# Reading a nanobody interface on a carrier domain

A leucine near the start of a helix is the landmark of this site, and all three CDR loops of the starting nanobody (VHH) gather around it. The target is a carrier domain-containing protein from Actinomycetes, possibly just one domain of the full protein.

Target: MTPTQARRAEVNDAVKRIVALESRLSLAPHEIPDAEPLNGDLLKVNSLGFLGMLVRLEDELDVTLPDDLFTGRTFHTVADLTGVVLLAVGEQS

Starting nanobody: QVQLQESGGGLVQAGGSLRLSCAASGSIDDDTIVGWYRQAPGKQREFVAISVGKKKKNAGSVKGRFTISRDNAKNTVYLQMNSLEPEDTAVYYCNVDIGSEEYWGQGTQVTVSA

Backbone model:
């Protein structure tokens, strides 16, 4: 696994772990599909819960996420969130 | 079912300070996500501050001036507002996320005069 692939896997695992925590689910990260909706039949992430997950992700990954994520931008799936976080941790540093 | 009640709003001159309180009818703990939002006349409700665990985040517009805090033993959330500006005039709402359910208060008016 390349360093970039290792970082992507780390981010994906953190997102899924934190999403499960917010949704009160006893699921392992690998049990959550990348395409899973953040607020659908399985995951129940509300607006404040979403902001809380962003804060937890900043802390766990030691990154600063863009402010516009906190001002009402919405995401549909786990993959959408993972992609934005990956962009923040790997881009333009 | 959690009920939230804000207090501490009022009229204050620019440069002044206010401390808002939000009393929750249910228990809050470190896993409870707590936040403050505000809505000025004619604008959409906007994020002000959030706290989860030991971590806090403020909106850029209030960075360095507002501080969210909580006292879990008293089931109370606070917003310390310093260096107030007329642009901070709004109804301030607290909210919490408990068990993946979001609860909102009724709001408290803050008016900052020039």

All structures and binding outcomes here are computer predictions, and none has been measured. Numbering runs sequentially along each chain and follows no antibody scheme. Every swap is in the binder. Each candidate is compared with the incumbent, the best design so far, and its swaps carry forward only if it comes out ahead.

## CDR3 and CDR1 around target Leu48

Q: In CDR3, Asn95 rests against target Leu48, while Ser100 hydrogen-bonds to the backbone of target Glu22 and, through its own backbone, to target Asn46. Is N95R+S100G likely to strengthen binding?

A: No, it probably weakens it. Arg95 keeps the Leu48 contact and hydrogen-bonds to target Ser47, and binder Lys57 gains a salt bridge to target Asp67. Gly100, however, only grazes target Arg24 and Asn46. Its lost hydrogen bonds may outweigh the gains, though the two swaps cannot be separated.

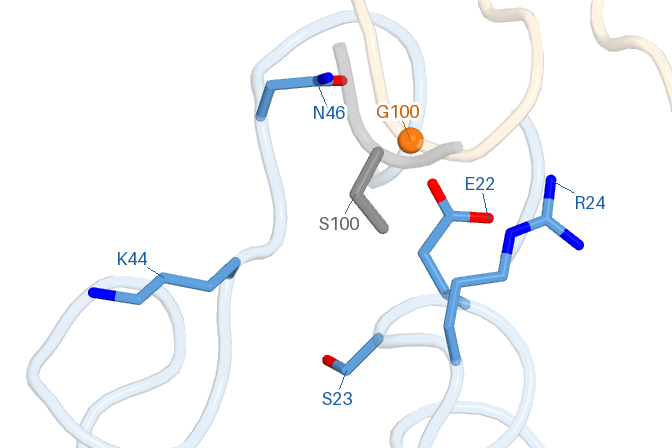
S100G beside target Glu22, Arg24 and Asn46, with the old side chain gray, the new one orange and target residues blue. In every panel, a dashed line is a polar contact in that particular model; the description keeps to bonds found in a majority of the models.

Q: Gly35 in CDR1 just brushes target Leu48. Does G35E weaken predicted binding?

A: Yes, severely, and the model can no longer place the binder reliably. A plausible reason is that glycine leaves room for the leucine, whereas glutamate pushes bulk and charge into a nonpolar spot.

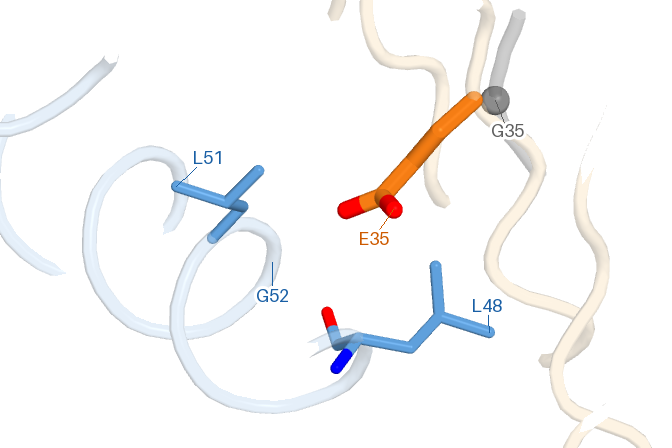
G35E with target Leu48, Leu51 and Gly52.

Q: Binder Asn95 touches target Leu48, and Glu101 grazes target Asn46. Glu102 lies against both target residues and hydrogen-bonds to the Leu48 backbone. Is N95R+E101L+E102G a predicted improvement over the incumbent?

A: No, it is a large step backward, with no dependable binding geometry. Arg95 was compatible with a defined complex earlier, so suspicion falls on the glutamate swaps, especially the loss of the well-connected Glu102. None is isolated here.

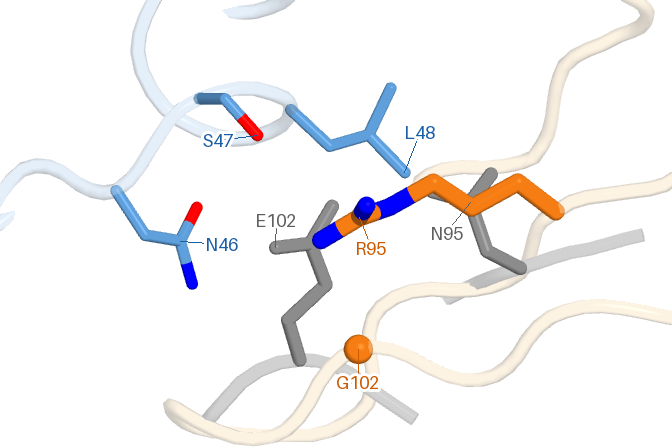
E102G and N95R with target Asn46, Ser47 and Leu48.

## CDR2 along the target helix, and CDR3 at the loops

Q: Lys55 in CDR2 lies against target Val55 and Asp59, forming a salt bridge with the latter. Claim: the K55L candidate and the incumbent are predicted to bind about equally. True or false?

A: False; the candidate is predicted to bind better and becomes the incumbent. Leu55 contacts target Val55, Arg56 and Asp59, while binder Lys57 settles against target Val55 and Glu58. An exposed salt bridge competes with water, so nonpolar packing may be worth more here, particularly as it removes a positive charge near Arg56.

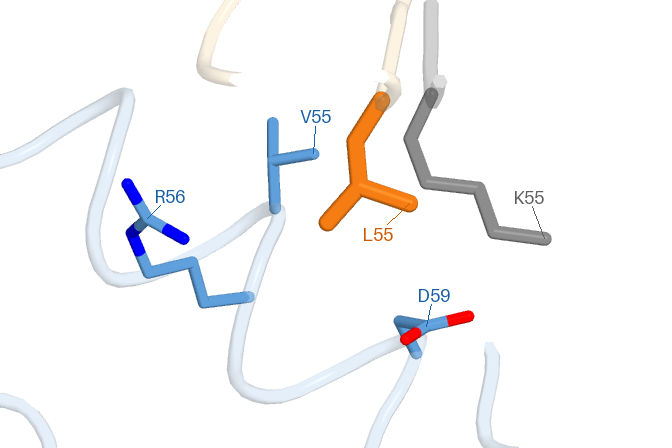
K55L with target Val55, Arg56 and Asp59.

Q: Lys57 in CDR2 touches target Val55, Glu58 and Phe70 and forms a salt bridge with Glu58. Is K57F likely to strengthen binding?

A: No, it probably weakens it. Phe57 still meets Val55 and Phe70 but loses Glu58 altogether. Lysine offers both a greasy stem and a charged tip, and a ring apparently replaces only the stem.

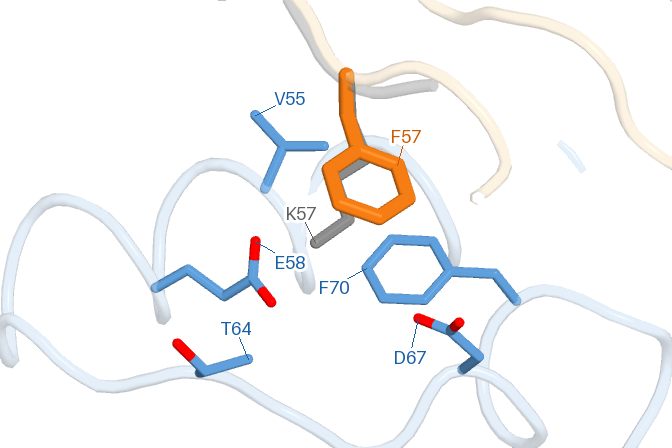
K57F with target Val55, Glu58 and Phe70.

Q: In the incumbent, the backbone of binder Ser100 hydrogen-bonds to target Asn46. Does S100H weaken predicted binding?

A: No, it looks unaffected, and Ser100 stays. His100 leans on target Ser23 and Arg24 and hydrogen-bonds to Arg24, but the Asn46 bond disappears. This seems to be an even trade.

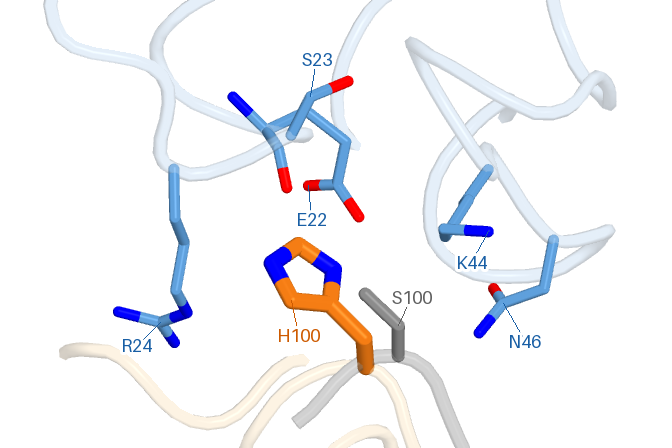
S100H with target Ser23, Arg24 and Asn46.

Q: Binder Lys57 pairs with target Glu58 and touches Val55 and Phe70. Binder Asn95 now only skims target Leu48, and the Ser100 backbone bonds to target Asn46. Is K57D+N95L+S100D a predicted improvement over the incumbent?

A: No, it falls far behind. Asp57 brings a negative charge close to Glu58, and Leu95 still hardly reaches Leu48. Asp100 gains a salt bridge to target Arg24, but binder Phe47 loses target Leu51 and binder Ile50 loses Leu48. The charge reversal is a likely culprit, although the other swaps may contribute.

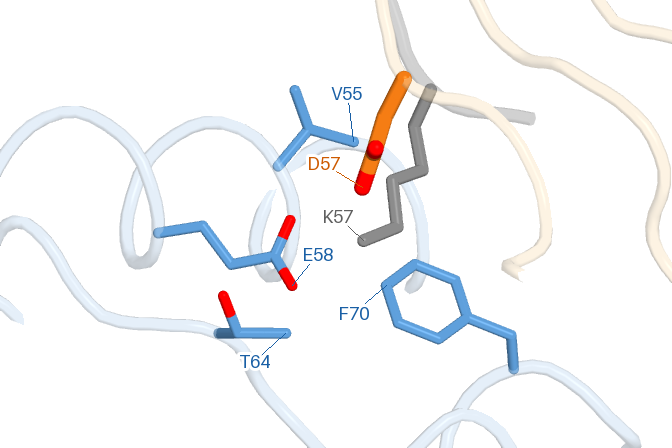
K57D with target Val55, Glu58 and Phe70.

Q: In CDR2, Ile50 touches target Leu48 and Leu51, Val52 touches target Gly52 and Val55, and Leu55 touches target Val55, Arg56 and Asp59. Claim: I50S+V52I+L55I and the incumbent are predicted to bind about equally. True or false?

A: False; predicted binding is far worse, and no trustworthy complex emerges. Serine makes a nonpolar contact polar, while the isoleucines reshape the surface facing the helix. Together they may spoil the fit, but the blame cannot be divided.

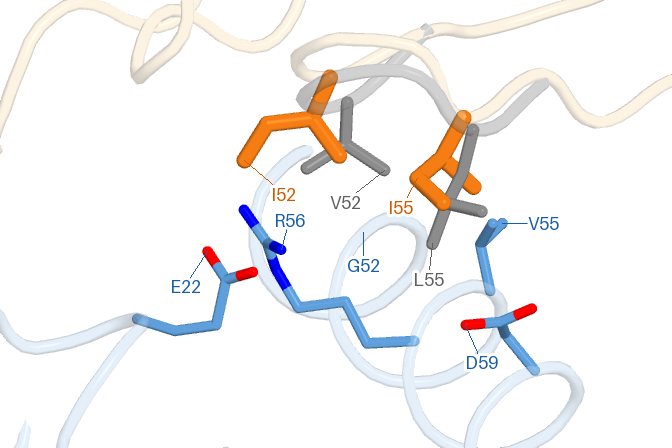
L55I and V52I laid onto the earlier design's pose, with target Gly52, Val55, Arg56 and Asp59.

## The hydrophobic center and its polar border

Q: Binder Val52 sits against target Gly52 and Val55. Asp97 in CDR3 hydrogen-bonds to target Asn46 and touches Leu48. Is V52T+D97Y likely to strengthen binding?

A: No, it probably weakens it greatly. Tyr97 keeps both partners, but Thr52 loses Gly52. Despite new hydrogen bonds to the target backbone elsewhere, binder Phe47, Ile50 and Lys57 lose target Leu51, Leu48 and Val55, respectively. The bulky ring, the polar threonine or both may shift the binder off the hydrophobic patch.

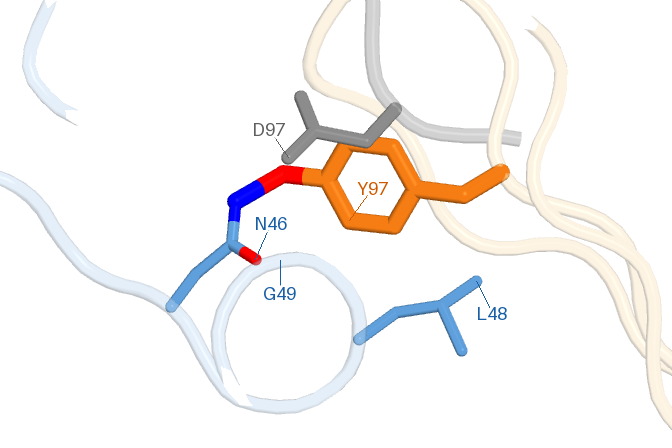
D97Y with target Asn46, Leu48 and Gly49.

Q: Gly99 in CDR3 is only just in touch with target Arg24. Does G99E weaken predicted binding?

A: No, it looks much the same, and Gly99 stays. Glu99 makes no salt bridge and remains at the fringe of Arg24, while binder Lys57 packs less closely with target Glu58. A nearby opposite charge seems to offer little unless it actually pairs.

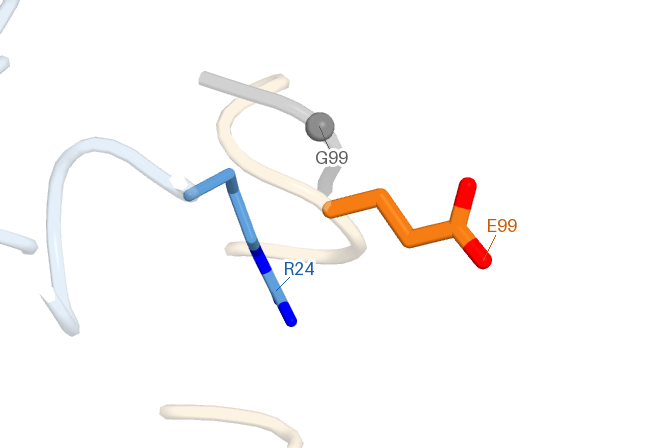
G99E with target Arg24.

Q: Binder Lys57 runs past target Val55 and Phe70 and pairs with Glu58. Is K57I a predicted improvement over the incumbent?

A: No, it is a major step backward, and the model finds no convincing arrangement. Like phenylalanine, isoleucine cannot form the salt bridge. Its short, branched shape may also reach the nonpolar partners less well.

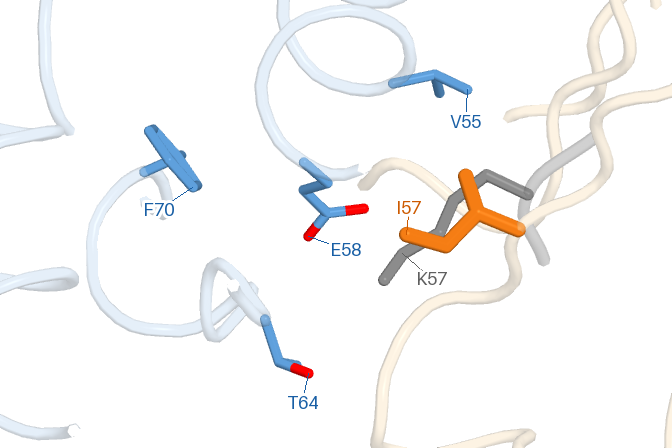
K57I with target Val55, Glu58 and Phe70.

Q: Ile33 in CDR1 rests on target Leu48. Claim: the I33T candidate and the incumbent are predicted to bind about equally. True or false?

A: True, so Ile33 stays. Thr33 keeps the Leu48 contact, which suggests that a smaller branched side chain suffices, even one bearing a hydroxyl.

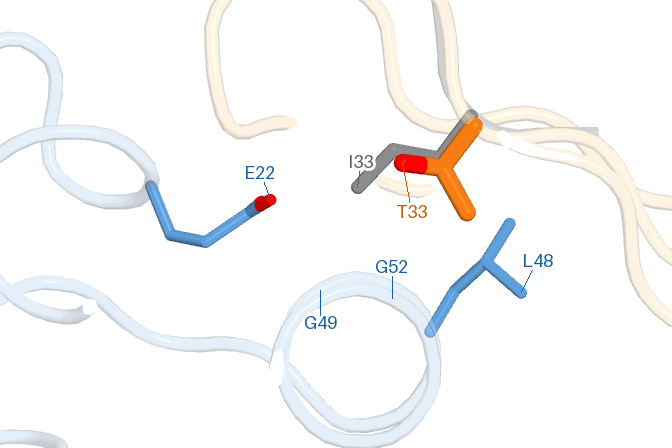
I33T with target Leu48, Gly49 and Gly52.

Q: Binder Asp97 touches target Leu48 and hydrogen-bonds to Asn46, as does the backbone of binder Ser100. Is D97S+S100H likely to strengthen binding?

A: Yes, likely, and this candidate becomes the incumbent. Ser97 preserves the aspartate's contacts. His100 keeps the Asn46 bond, lies against target Ser23 and Lys44, and hydrogen-bonds to the Lys44 backbone; binder Glu102 also meets target Ser47. S100H alone was neutral, so the gain appears to need D97S, alone or in partnership. Serine may help by removing a charge that sat near target Glu22 in the starting model.

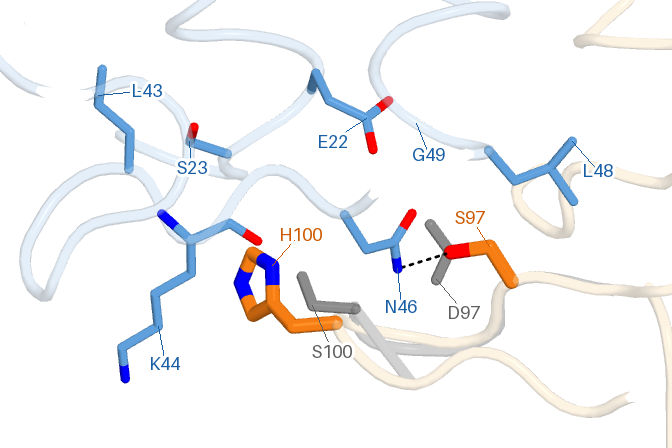
S100H and D97S with target Glu22, Ser23, Lys44, Asn46 and Leu48.

Q: Binder Ile33 touches target Leu48, Ile50 touches target Leu48 and Leu51, and Gly53 in CDR2 skims target Arg56. Does I33V+I50V+G53D weaken predicted binding?

A: No, it strengthens it, and all three swaps carry forward. Val33 touches Leu48 and target Gly52, Val50 keeps only Leu51, and Asp53 merely skims Arg56. Binder Lys57 loses target Val55, and Glu102 loses target Ser47 and its bond to the Leu48 backbone. However, two unchanged CDR1 residues form salt bridges: Asp29 with target Arg24, and Asp31 with Arg56. Smaller central side chains may let the binder settle into these pairings, though no swap can be credited individually.

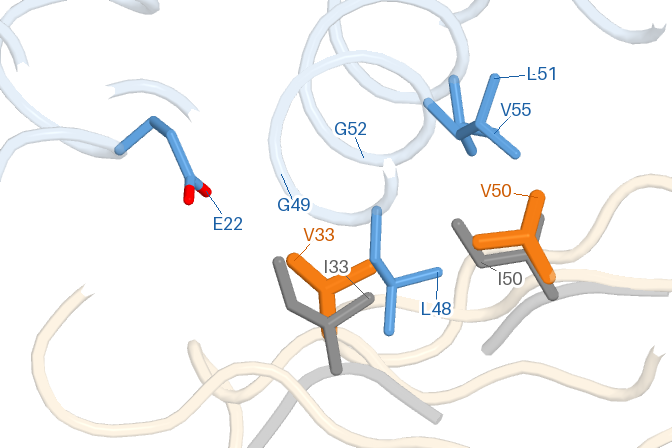
I33V and I50V with target Leu48, Leu51 and Gly52.

## Across the site, from Arg24 to Phe70

Q: Binder Leu55 covers target Val55, Arg56 and Asp59. His100 rests against target Ser23 and Lys44, with its backbone bonded to Asn46. Is L55R+H100S a predicted improvement over the incumbent?

A: No, it is a step backward. Arg55 forms a salt bridge with Asp59 but sits near the like-charged Arg56, which now pairs with binder Asp53. Ser100 retains only the Asn46 bond. The result fits the earlier preference for leucine over lysine, but the lost histidine contacts could also matter.

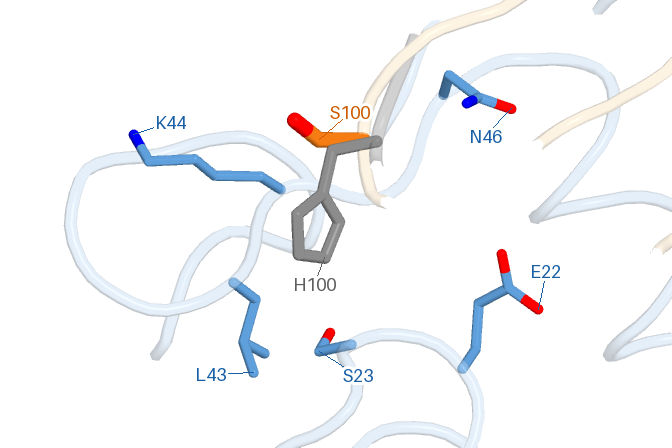
H100S with target Ser23, Lys44 and Asn46.

Q: Binder Val33 touches target Leu48 and Gly52, Val50 touches target Leu51, and His100 engages target Ser23, Lys44 and Asn46. Claim: V33I+V50I+H100N and the incumbent are predicted to bind about equally. True or false?

A: False; the candidate is predicted to bind far worse. Ile33 keeps the valine's contacts and Ile50 regains Leu48, but Asn100 holds only the Asn46 bond, and both CDR1 salt bridges vanish. This supports a link between the valines and those bridges, although H100N clouds the comparison.

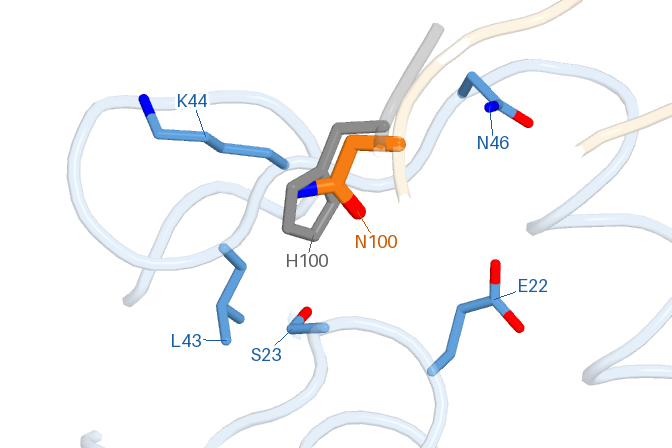
H100N with target Ser23, Lys44 and Asn46.

Q: Binder Gly35 grazes target Leu48, Val50 touches target Leu51, and Ser97 touches Leu48 while hydrogen-bonding to target Asn46. Is G35K+V50L+S97T likely to strengthen binding?

A: No, it probably weakens it drastically, leaving the binder's placement uncertain. All three swaps add bulk around the target leucines. G35K is a natural suspect because glutamate alone at that position had a similar effect, but the others are not cleared.

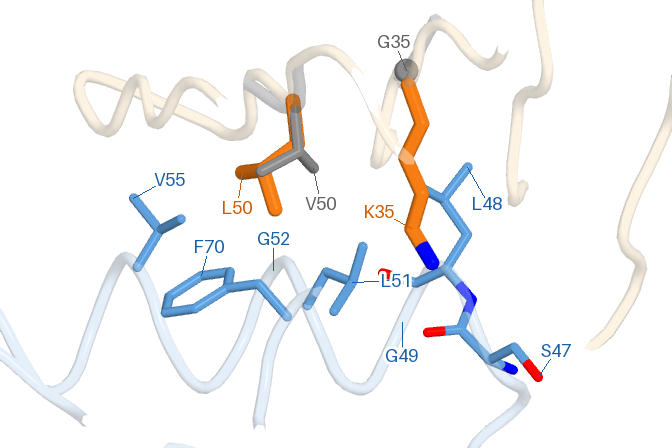
V50L and G35K laid onto the earlier design's pose, with target Leu48, Leu51 and Gly52.

Q: Binder Lys57 lies against target Glu58 and Phe70 and forms a salt bridge with Glu58. Does K57R weaken predicted binding?

A: No, it looks unaffected, and Lys57 stays. Arg57 keeps the Glu58 bridge and the Phe70 contact, adding a bridge to target Asp67 and a hydrogen bond to the target Leu65 backbone. A long, positive side chain seems to be what matters; the contacts do not explain why the additions bring no gain.

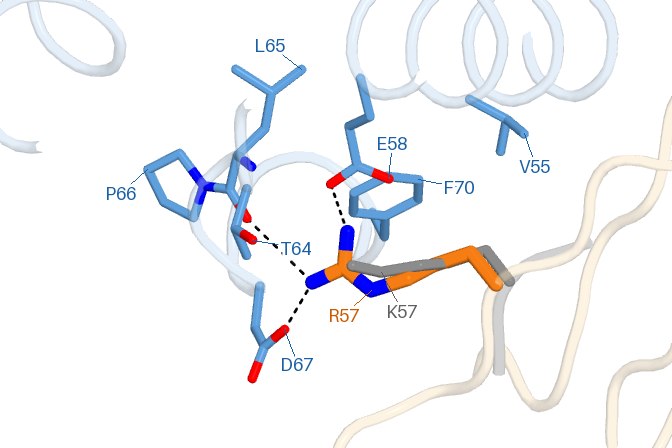
K57R with target Glu58, Leu65, Asp67 and Phe70.

Q: Val34 in CDR1 hardly reaches target Leu48, while binder Val52 fits against target Gly52, Val55 and Arg56. Is V34K+V52Y a predicted improvement over the incumbent?

A: No, it is a step backward. Lys34 remains marginal to Leu48, Tyr52 keeps only Arg56, and both CDR1 salt bridges are lost. The ring may be too large to sit close to the helix, or the lysine may disturb CDR1.

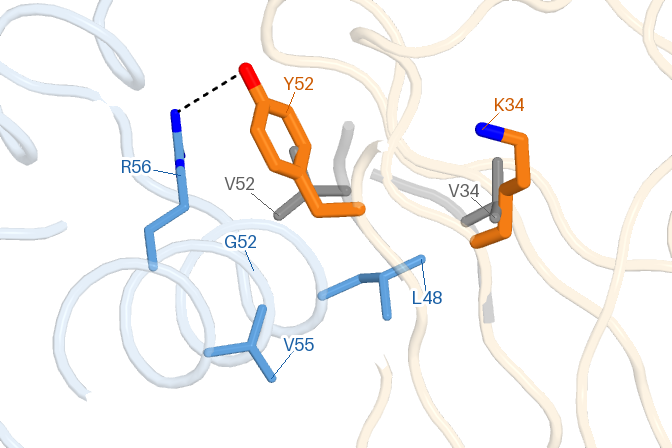
V52Y and V34K with target Leu48, Gly52, Val55 and Arg56.

## The interface as a whole

The best design carries I33V+I50V+G53D+K55L+D97S+S100H. It is predicted to bind far better than the starting nanobody, and its interface is modelled with confidence.

Final nanobody: QVQLQESGGGLVQAGGSLRLSCAASGSIDDDTVVGWYRQAPGKQREFVAVSVDKLKKNAGSVKGRFTISRDNAKNTVYLQMNSLEPEDTAVYYCNVSIGHEEYWGQGTQVTVSA

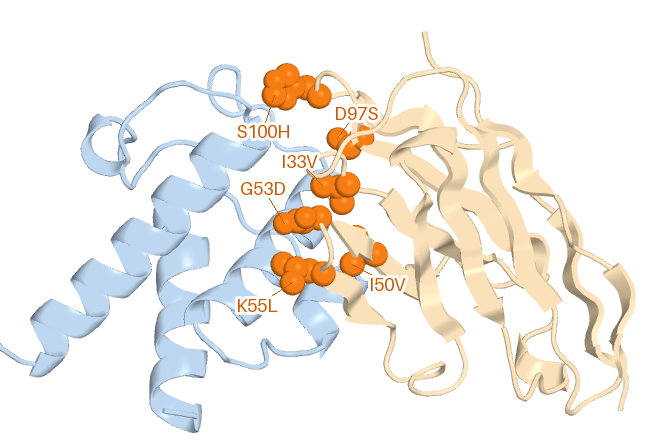
The final complex, with the target pale blue, the binder pale orange and the side chains that differ from the start shown as orange spheres.

The predictions favor compact nonpolar side chains over target Leu48, Leu51, Gly52 and Val55. Valines at binder positions 33, 50 and 52 fill this role, with Gly35 apparently leaving room and framework Phe47 covering target Leu51 and Phe70. Along the helix, they favor leucine at binder position 55 and lysine or arginine at 57, facing target Glu58.

In CDR3, the favored combination is a small, neutral Ser97 bonded to target Asn46, His100 against target Ser23 and Lys44, and Asn95 and Glu102 retained beside Leu48. At the rim, binder Asp29 and Asp31 pair with target Arg24 and Arg56.

The predictions argue against a large, charged residue at binder position 35 and against losing the positive charge at 57. More tentatively, since these swaps came in groups, they also discourage extra bulk at 50, 52 or 97 and a positive charge at 55.